# Notebook: redesigning a helical minibinder against ribosomal protein L19

The target is 50S ribosomal protein L19 from Candidatus Roizmanbacteria, a protein of the large ribosomal subunit; the sequence used may be one domain of it. The binder is a 72-residue minibinder. Nothing here was made or assayed: every structure and every effect on binding is a computed prediction.

Target sequence: MANHIIVKDVDCKIGDTIKISYSFKEGDKFKKQIFQGILLAIKGEGNNRMITVRKLSHDNLGIERIFPVISPFIESVTVVKHGVVRRSKLYFIRKLSESELRDRLT

Starting binder sequence: SLEAEIERLFRRAIAAARGFRELNRIFVVFLYLRKANRGDPRLMAALDRIAGVLAEAEQRIQDDYERRRANQ

Co-folded model of the target and the binder:
Amino acid sequence: MANHIIVKDVDCKIGDTIKISYSFKEGDKFKKQIFQGILLAIKGEGNNRMITVRKLSHDNLGIERIFPVISPFIESVTVVKHGVVRRSKLYFIRKLSESELRDRLT
Amino acid sequence: SLEAEIERLFRRAIAAARGFRELNRIFVVFLYLRKANRGDPRLMAALDRIAGVLAEAEQRIQDDYERRRANQ
């Protein structure tokens, strides 16, 4: 099981807080956006490798985003903090699926 | 022309892509062609137009993922 992955020449480990700068198209133009969060998961093999990053938010709103490692729209990656989130907390977050989160909120 | 044919093939493949797996296969070919043809301005211009279509598709697939996650 992979516990780390190189994305844009940056070694990222599960539990790290990473900052991803990526391009997206709005109308006729490419724009850049930053997505900063905790690397929760690494999935796939080879060219199908993908990472799941959960955005840090002060209002506890959890937004997860998938970034294909080979995506040409990833501009840069920075590790902001190493190992900021303990493994037990990551397991808890991942164990709380959408349905489990819904159950806890109702 | 070669450029026009390549653009048509990419647009067809991108429109048919339903998820990240299919999109990643297209990324592989796109990146290869971009690397192999850096010295050809007409092909690079076509690839730049294809990049726009790819970006829209990646966003569509990501939006679908986020929607499914939010709705269970």

In the starting model, helices 2 and 3 of the binder lay against strands and loops of the target. The target offered a mostly greasy surface, with Met50, Ile66, Pro68, Ile70, Pro72 and Phe73, and charged residues around it, including Lys25, Glu64 and Arg65. Binder Phe20 and Phe27, on helix 2, covered much of the greasy part. On helix 3, Ala55 touched Phe30 and Phe73, Glu56 paired with Lys25, Glu58 hydrogen-bonded to Ser71, and Arg69 paired with Glu64.

Each step below changed the best design so far, called the parent. A change was carried forward only if the calculation ranked the new design above that parent.

## 1. A55W

The change A55W, on helix 3, left predicted affinity about level, and the parent stayed as it was. The small Ala55 had touched target Phe30 and Phe73. Trp55 kept Phe73, lost Phe30, and reached Tyr22, Ser23, Phe24, Lys31 and Gln33. The wider contact suits an aromatic side chain, yet the contacts don't show why it brought no net gain.

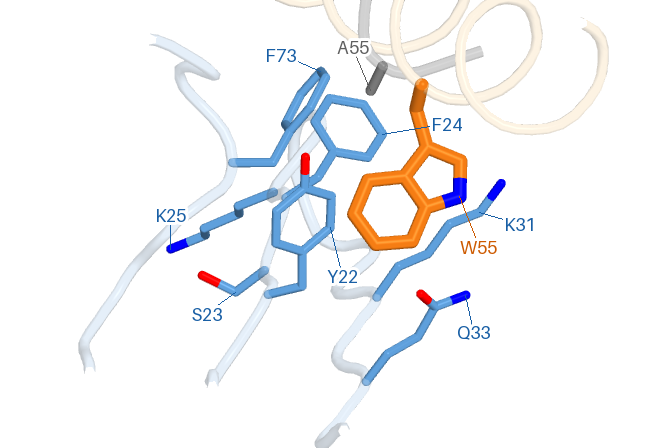
Close-up of A55W, with the old side chain in gray, the new one in orange and target residues including Tyr22, Phe24 and Phe73 in blue. Here and below, any dashes link polar atoms that lie close in one sampled model; the discussion ignores those that don't recur across predictions.

## 2. R21A and R69E

Together, R21A on helix 2 and R69E near the end of helix 3 were disfavored by the calculation, so the parent was kept. Residue 21 made only slight contact with target Asn48 before and after. Arg69 had formed a salt bridge with target Glu64, despite having Arg54 close by; Glu69 held no steady contact. A likely reason is charge, since glutamate repels Glu64, but the two changes were not separated.

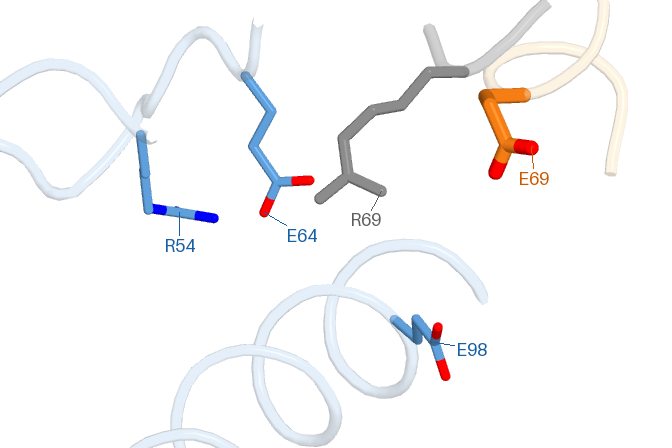
Close-up of R69E, with target residues Arg54, Glu64 and Glu98.

## 3. N24V, V28L, A55Y and R69H

This step combined N24V and V28L on helix 2 with A55Y and R69H on helix 3, and the modelled interaction got weaker. The parent remained. Val24 added Pro68 to the Ile70 contact of Asn24, and Leu28 added Ile70 to Asn47. Tyr55 exchanged Phe30 for Phe24 while keeping Phe73. His69 left Glu64 for Glu100 and Arg104, and binder Gln62 lost its contact with Ile66. Greasy contacts were gained and a salt bridge was lost, but the result can't be assigned to any one change.

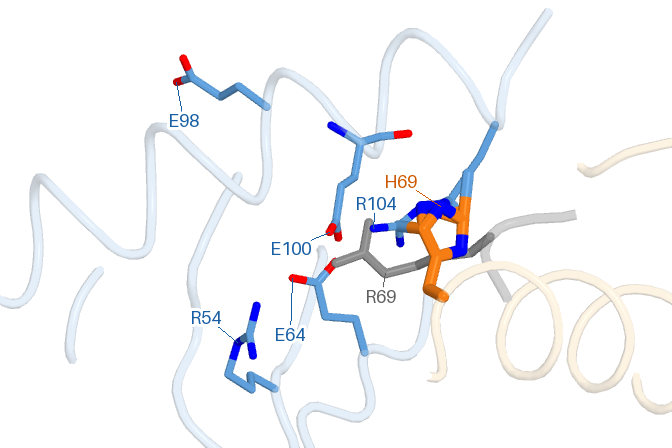
Close-up of R69H, with target residues Arg54, Glu64, Glu98, Glu100 and Arg104.

## 4. F27L and E56Y

The pair F27L, on helix 2, and E56Y, on helix 3, was expected to hurt binding badly, and the parent stood. In the parent, Phe27 lay against Pro68, Ile70, Ser71, Pro72 and Phe73, while Glu56 paired with Lys25. The new model placed neither side chain reliably, so there are no new contacts to compare. Both an aromatic ring and a negative charge had been removed, and this step can't say which mattered more.

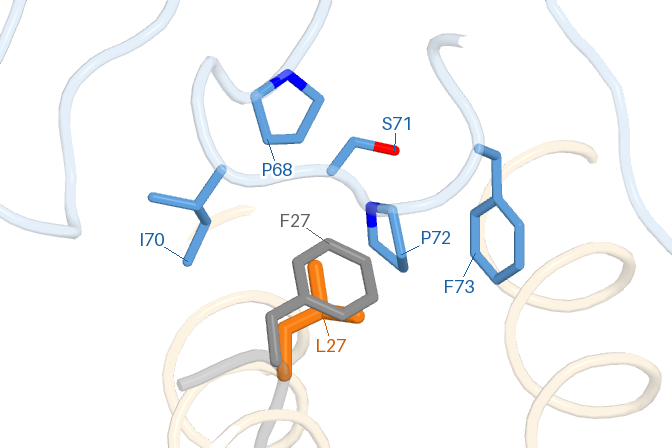
Close-up of F27L, with target residues Pro68, Ile70, Ser71, Pro72 and Phe73.

## 5. F20L

With F20L as the only change, on helix 2, predicted affinity decreased sharply. The parent was retained. Phe20 had covered target Met50, Ile66 and Pro68; Leu20 still met Met50 and Ile66 but no longer Pro68. Binder Gln62 also lost Ile66. The probable reason is that leucine, smaller and without a ring, covers less of this greasy patch.

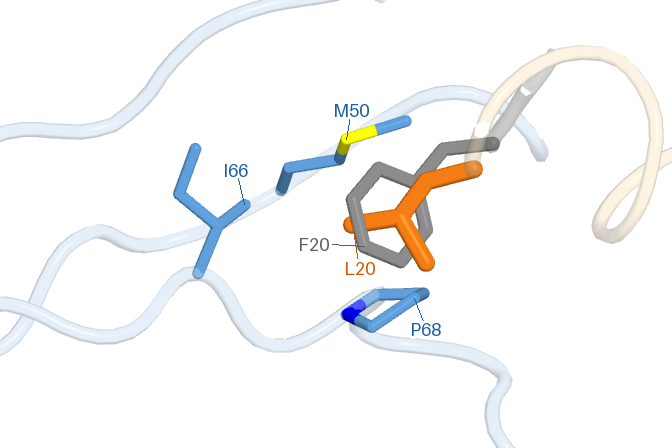
Close-up of F20L, with target residues Met50, Ile66 and Pro68.

## 6. A51G, G52P, Y65F and R69V

Four changes on helix 3, A51G, G52P, Y65F and R69V, were together strongly disfavored by the calculation, leaving the parent in place. Ala51 and Gly52 had made only light contact around Phe30, Tyr65 had touched Ile66, and Arg69 had paired with Glu64. None of the new side chains was placed reliably. Proline often disrupts a helix when put inside one, which may have contributed, but the four effects can't be told apart.

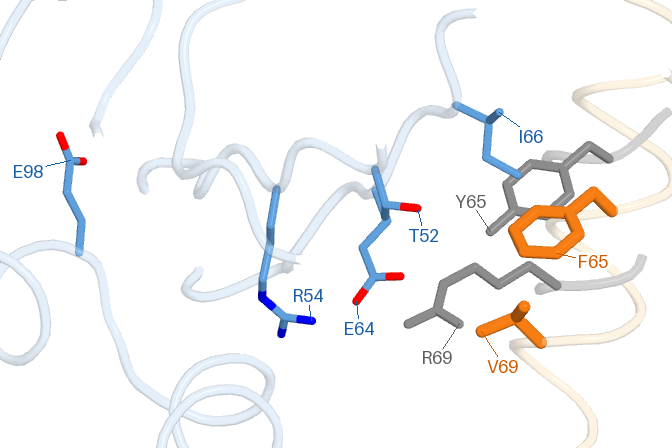
Close-up of R69V and Y65F, with target residues Thr52, Arg54, Glu64, Ile66 and Glu98.

## 7. A55F

A55F, tried alone on helix 3, was expected to hurt, and the parent did not change. Phe55 kept Phe73 and met Phe24 in place of the Phe30 that Ala55 had touched. An aromatic side chain among aromatic target residues looks reasonable, so the contacts don't explain the loss.

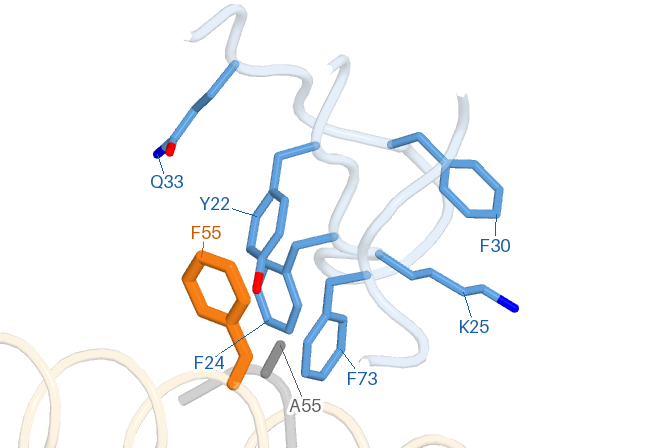
Close-up of A55F, with target residues Tyr22, Phe24, Lys25, Phe30, Gln33 and Phe73.

## 8. E58H

The single change E58H, on helix 3, made the modelled interaction much weaker; the parent was kept. Glu58 had hydrogen-bonded to target Ser71. His58 made only passing contact with Ile66, Pro68 and Phe73. Nearby, binder Phe20 lost Pro68, and Gln62 lost Ile66 while gaining a hydrogen bond to the backbone of Glu64. Losing the acid's charge and its hydrogen bond is the likely cause.

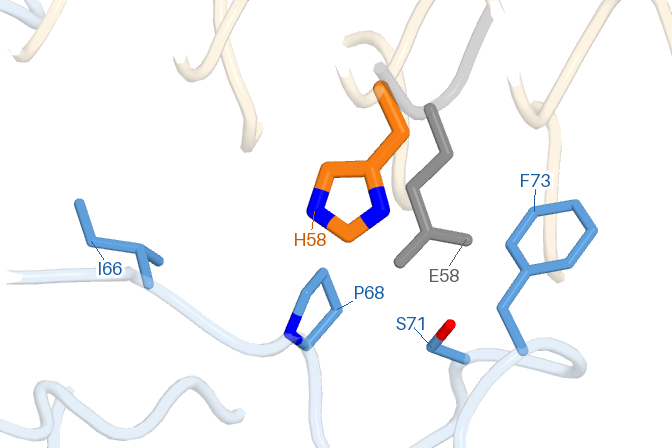
Close-up of E58H, with target residues Ile66, Pro68, Ser71 and Phe73.

## 9. G52V and A55E

G52V and A55E, both on helix 3, were predicted to cost a great deal of affinity in combination, so neither was carried forward. Val52 lightly touched Lys25 and Glu26, where Gly52 had touched Lys25 and Phe30. Glu55 lay against Phe24 and Phe73, and binder Asn24 lost Ile70. A charged side chain is probably poorly suited to those two phenylalanines, though the valine may share the blame.

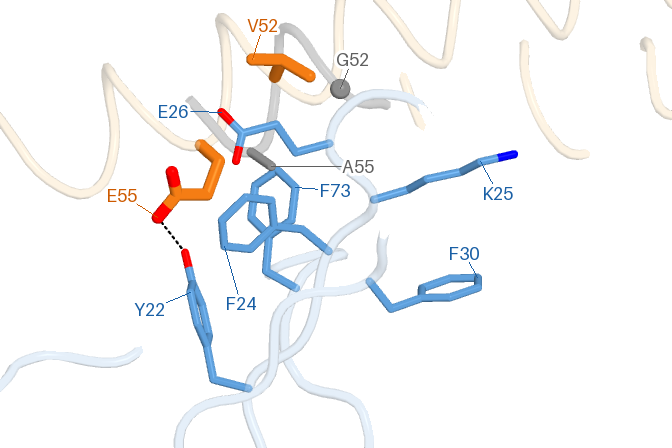
Close-up of A55E and G52V, with target residues Tyr22, Phe24, Lys25, Glu26, Phe30 and Phe73.

## 10. E56Q

Changing only helix 3 residue 56, E56Q lowered predicted affinity, and the parent carried on. Glu56 had formed a salt bridge with target Lys25; the neutral Gln56 lost it and only brushed Glu26. New hydrogen bonds from Gln62 and Tyr65 to Glu64 did not make up the difference. The missing negative charge opposite lysine is the plausible reason.

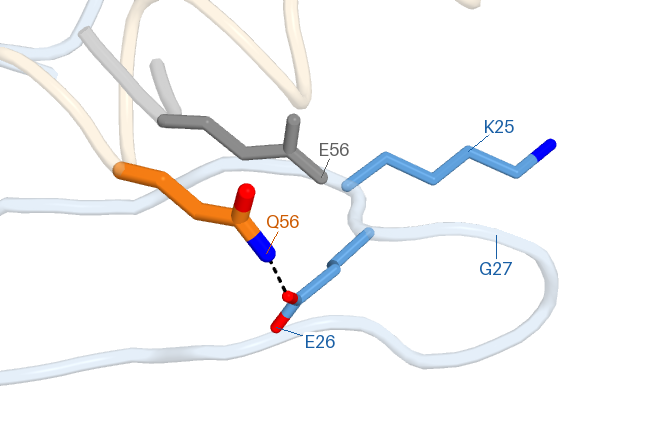
Close-up of E56Q, with target residues Lys25, Glu26 and Gly27.

## 11. N24V and R69K

The combination of N24V on helix 2 and R69K on helix 3 was disfavored, and the parent stayed. Val24 touched Pro68 as well as Ile70. Lys69 kept the positive charge of Arg69 but made only slight contact with Glu64, without the salt bridge. Gln62 lost Ile66. The weaker pairing with Glu64 may have mattered, but valine's share is unknown.

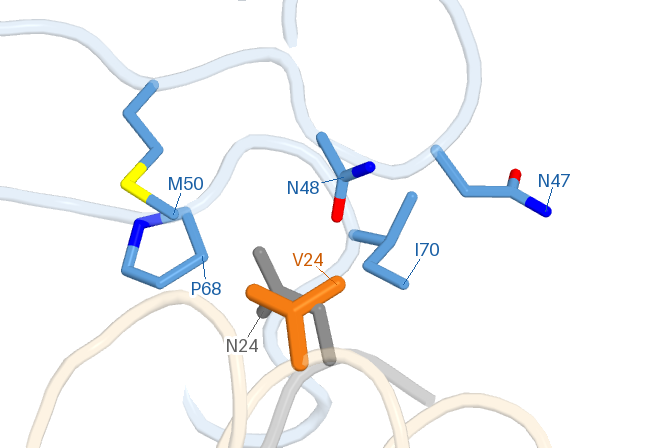
Close-up of N24V, with target residues Asn47, Asn48, Met50, Pro68 and Ile70.

## 12. F20I

F20I, a lone change on helix 2, brought a large drop in predicted affinity. The parent was unchanged. Ile20 kept Met50 and Pro68 but lost the Ile66 that Phe20 had covered. Elsewhere, binder Phe27 lost Ile70, Val28 lost Asn47 and Gln62 lost Ile66. As with leucine, a smaller side chain without a ring probably fills the patch less well.

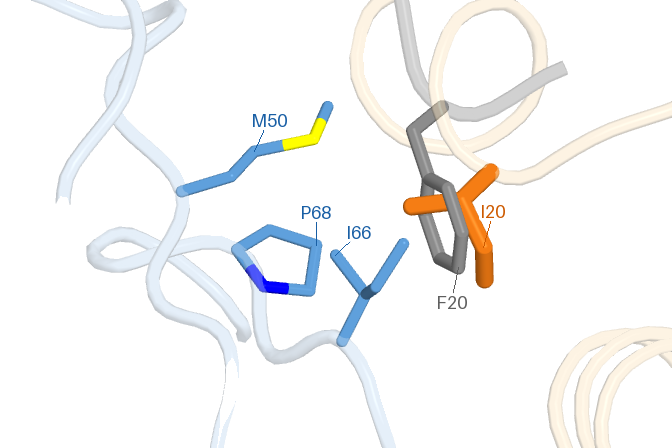
Close-up of F20I, with target residues Met50, Ile66 and Pro68.

## 13. F27Y, L54I, E56I and Q72D

F27Y on helix 2, L54I and E56I on helix 3, and Q72D in the end loop were together expected to hurt severely, and the parent held. Phe27 had spanned Pro68 to Phe73, Leu54 had touched Phe73, Glu56 had paired with Lys25, and Gln72 had lightly met Arg102. The new side chains had no reliable placement. E56I removed a useful charge, but no single change can be blamed.

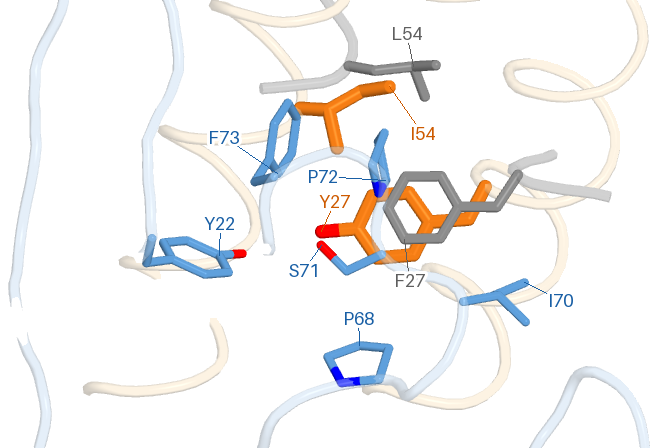
Close-up of F27Y and L54I, with target residues Tyr22, Pro68, Ile70, Ser71, Pro72 and Phe73.

## 14. E66Q

On helix 3, the single change E66Q was favored by the calculation, and it became part of the new parent. Glu66 had made slight contact with target Glu64 and Arg65. Gln66 formed a hydrogen bond to the backbone of Glu64. Swapping an acid for a neutral amide probably also eased repulsion from Glu64.

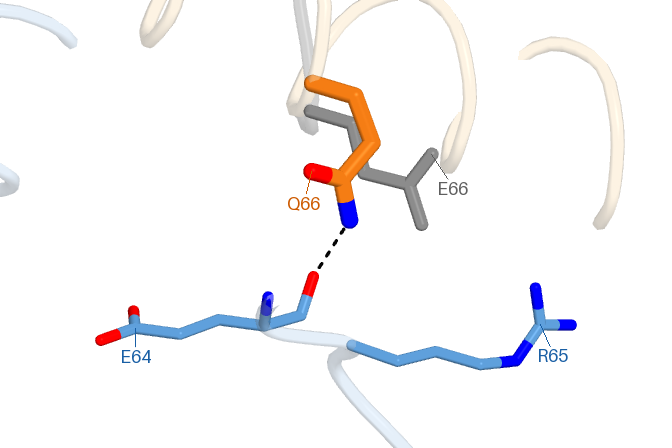
Close-up of E66Q, with target residues Glu64 and Arg65.

## 15. R21T, A55F, Q66N and R68Y

R21T on helix 2 joined A55F, Q66N and R68Y on helix 3, and predicted affinity decreased against the new parent, which was kept. Phe55 reached Tyr22, Phe24 and Phe73, and Glu58 gained a hydrogen bond to Tyr22. Against that, Asn66 lost the hydrogen bond to the backbone of Glu64, and Glu56 lost its packing against Lys25. Residue 21 still only grazed Asn48, and residue 68 had no steady contact either way. Asparagine's shorter side chain may explain the lost hydrogen bond, but not necessarily the whole result.

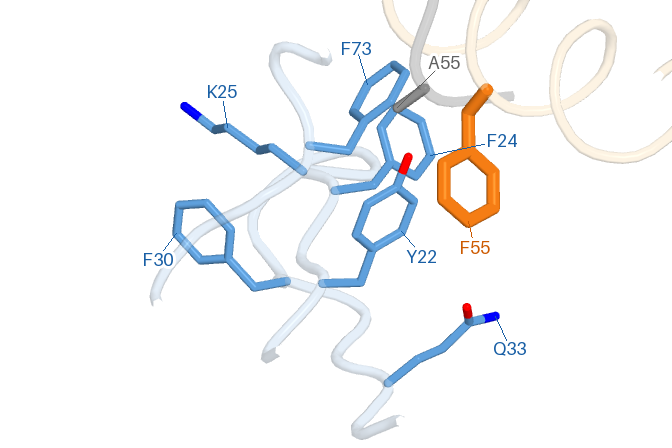
Close-up of A55F, with target residues Tyr22, Phe24, Lys25, Phe30, Gln33 and Phe73.

## 16. E58R and Y65F

The helix 3 pair E58R and Y65F was strongly disfavored, so the parent with Gln66 continued. Glu58 had hydrogen-bonded to Ser71, and Tyr65 had touched Ile66. Neither replacement was placed reliably. Reversing the charge at 58 is a likely problem with Arg65 nearby on the target, but the loss of tyrosine's hydroxyl came in the same step.

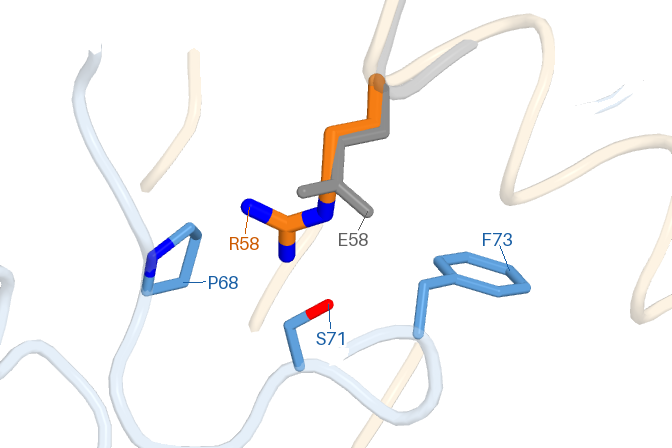
Close-up of E58R, with the variant laid onto the earlier design's pose and target residues Pro68, Ser71 and Phe73.

## 17. F27L

F27L, this time alone on helix 2, was predicted to weaken binding greatly, and the parent was retained. Leu27 kept only Pro72 of the five target residues Phe27 had touched, losing Pro68, Ile70, Ser71 and Phe73. Binder Asn24 also lost Ile70 and a hydrogen bond to the backbone of Asn47. The smaller side chain, lacking a ring, probably can't span this stretch.

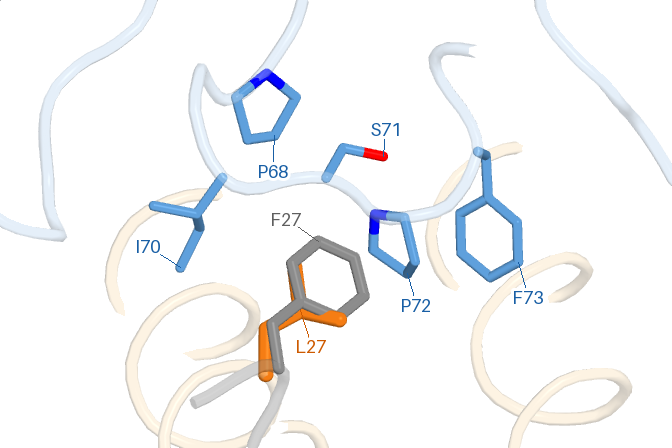
Close-up of F27L, with target residues Pro68, Ile70, Ser71, Pro72 and Phe73.

## 18. F20W, E22D, A51Y and R69K

F20W and E22D on helix 2, with A51Y and R69K on helix 3, were together expected to help, and all four entered the parent. Trp20 kept Met50, Ile66 and Pro68. Tyr51 lay against Phe30, Pro72 and Phe73, where Ala51 had made only light contact. Lys69 kept the salt bridge with Glu64, and Glu58 exchanged its Ser71 hydrogen bond for a salt bridge with Arg65. Residue 22 had no steady contact before or after. The larger aromatic surface probably helped, but credit can't be divided among the four.

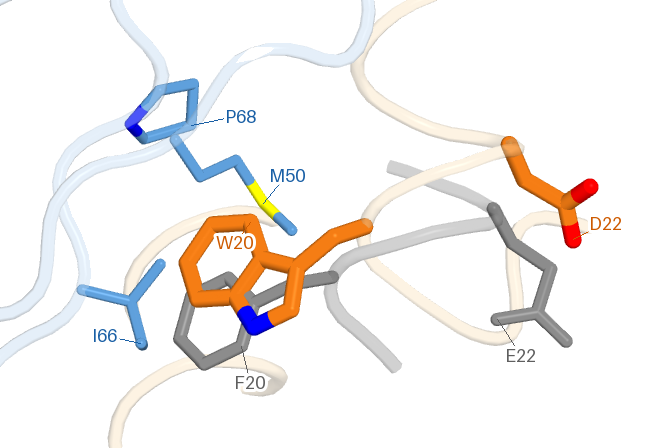
Close-up of F20W and E22D, with target residues Met50, Ile66 and Pro68.

## 19. V53L and A55W

V53L and A55W, both on helix 3, made the modelled interaction stronger as a pair, and both were carried forward. Trp55 met Tyr22, Phe24 and Phe73, where Ala55 had touched Phe30 and Phe73. Tyr51 gained Phe24 and a hydrogen bond to the backbone of Ser23. Glu56 lost Lys25, while residue 53 had no steady target contact in either design. Added aromatic contact is the likely benefit, though leucine's part is unresolved.

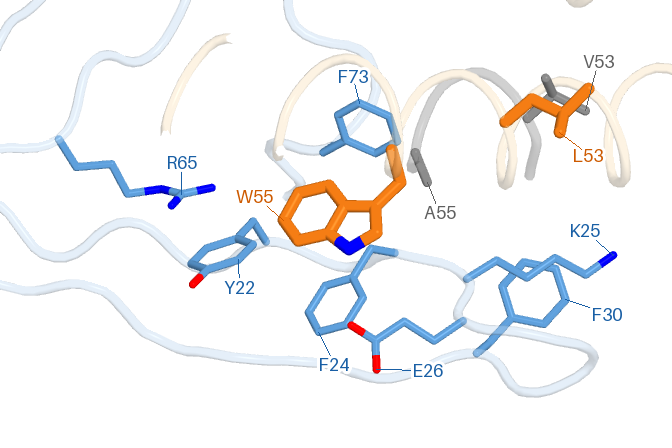
Close-up of A55W and V53L, with target residues Tyr22, Phe24, Lys25, Glu26, Phe30, Arg65 and Phe73.

## The final design

The design from the last step was the best overall, and its predicted affinity was far above that of the start. It carries F20W, E22D, A51Y, V53L, A55W, E66Q and R69K.

Final binder sequence: SLEAEIERLFRRAIAAARGWRDLNRIFVVFLYLRKANRGDPRLMAALDRIYGLLWEAEQRIQDDYQRRKANQ

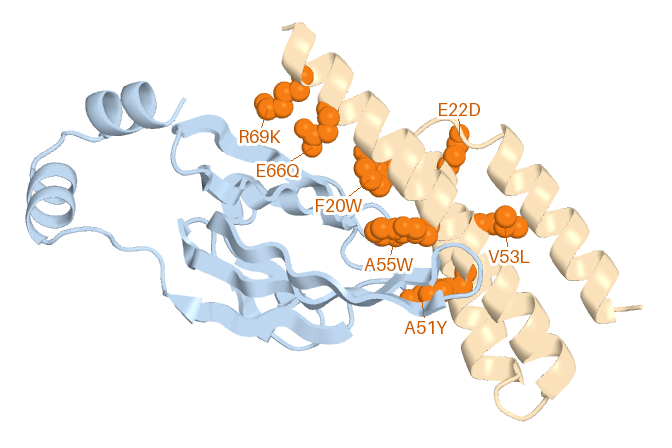
The whole final complex, with the target in pale blue, the binder in pale orange and the side chains that differ from the start as orange spheres.

## What this target wants from a binder

The predictions favored large aromatic side chains over the target's greasy surface. Position 20 needed a ring against Met50, Ile66 and Pro68: leucine and isoleucine each failed alone, while tryptophan appeared in a successful group. Position 27 favored phenylalanine across Pro68 to Phe73; leucine alone was much worse, and tyrosine was tried only in a failed group.

Tyrosine at 51 and tryptophan at 55 belong to the best design, facing Phe24 and Phe73. Position 55 depended on its surroundings, however: tryptophan alone changed little at first, and phenylalanine alone was worse.

Around the greasy surface, charge should complement the target. An acid at 58 was favored near Ser71 and Arg65. A positive residue at 69 suits Glu64, though lysine appeared in both a losing and a winning group. Glutamine at 66 was favored alone, with a hydrogen bond to the backbone of Glu64. Glutamate at 56 helped early, yet the final design did without its Lys25 contact.

The predictions advise against trimming the rings at 20 and 27, or replacing the acid at 58 with histidine or, more tentatively, arginine. Tyr65 is also best kept, since both groups containing Y65F did badly, though neither isolated that change.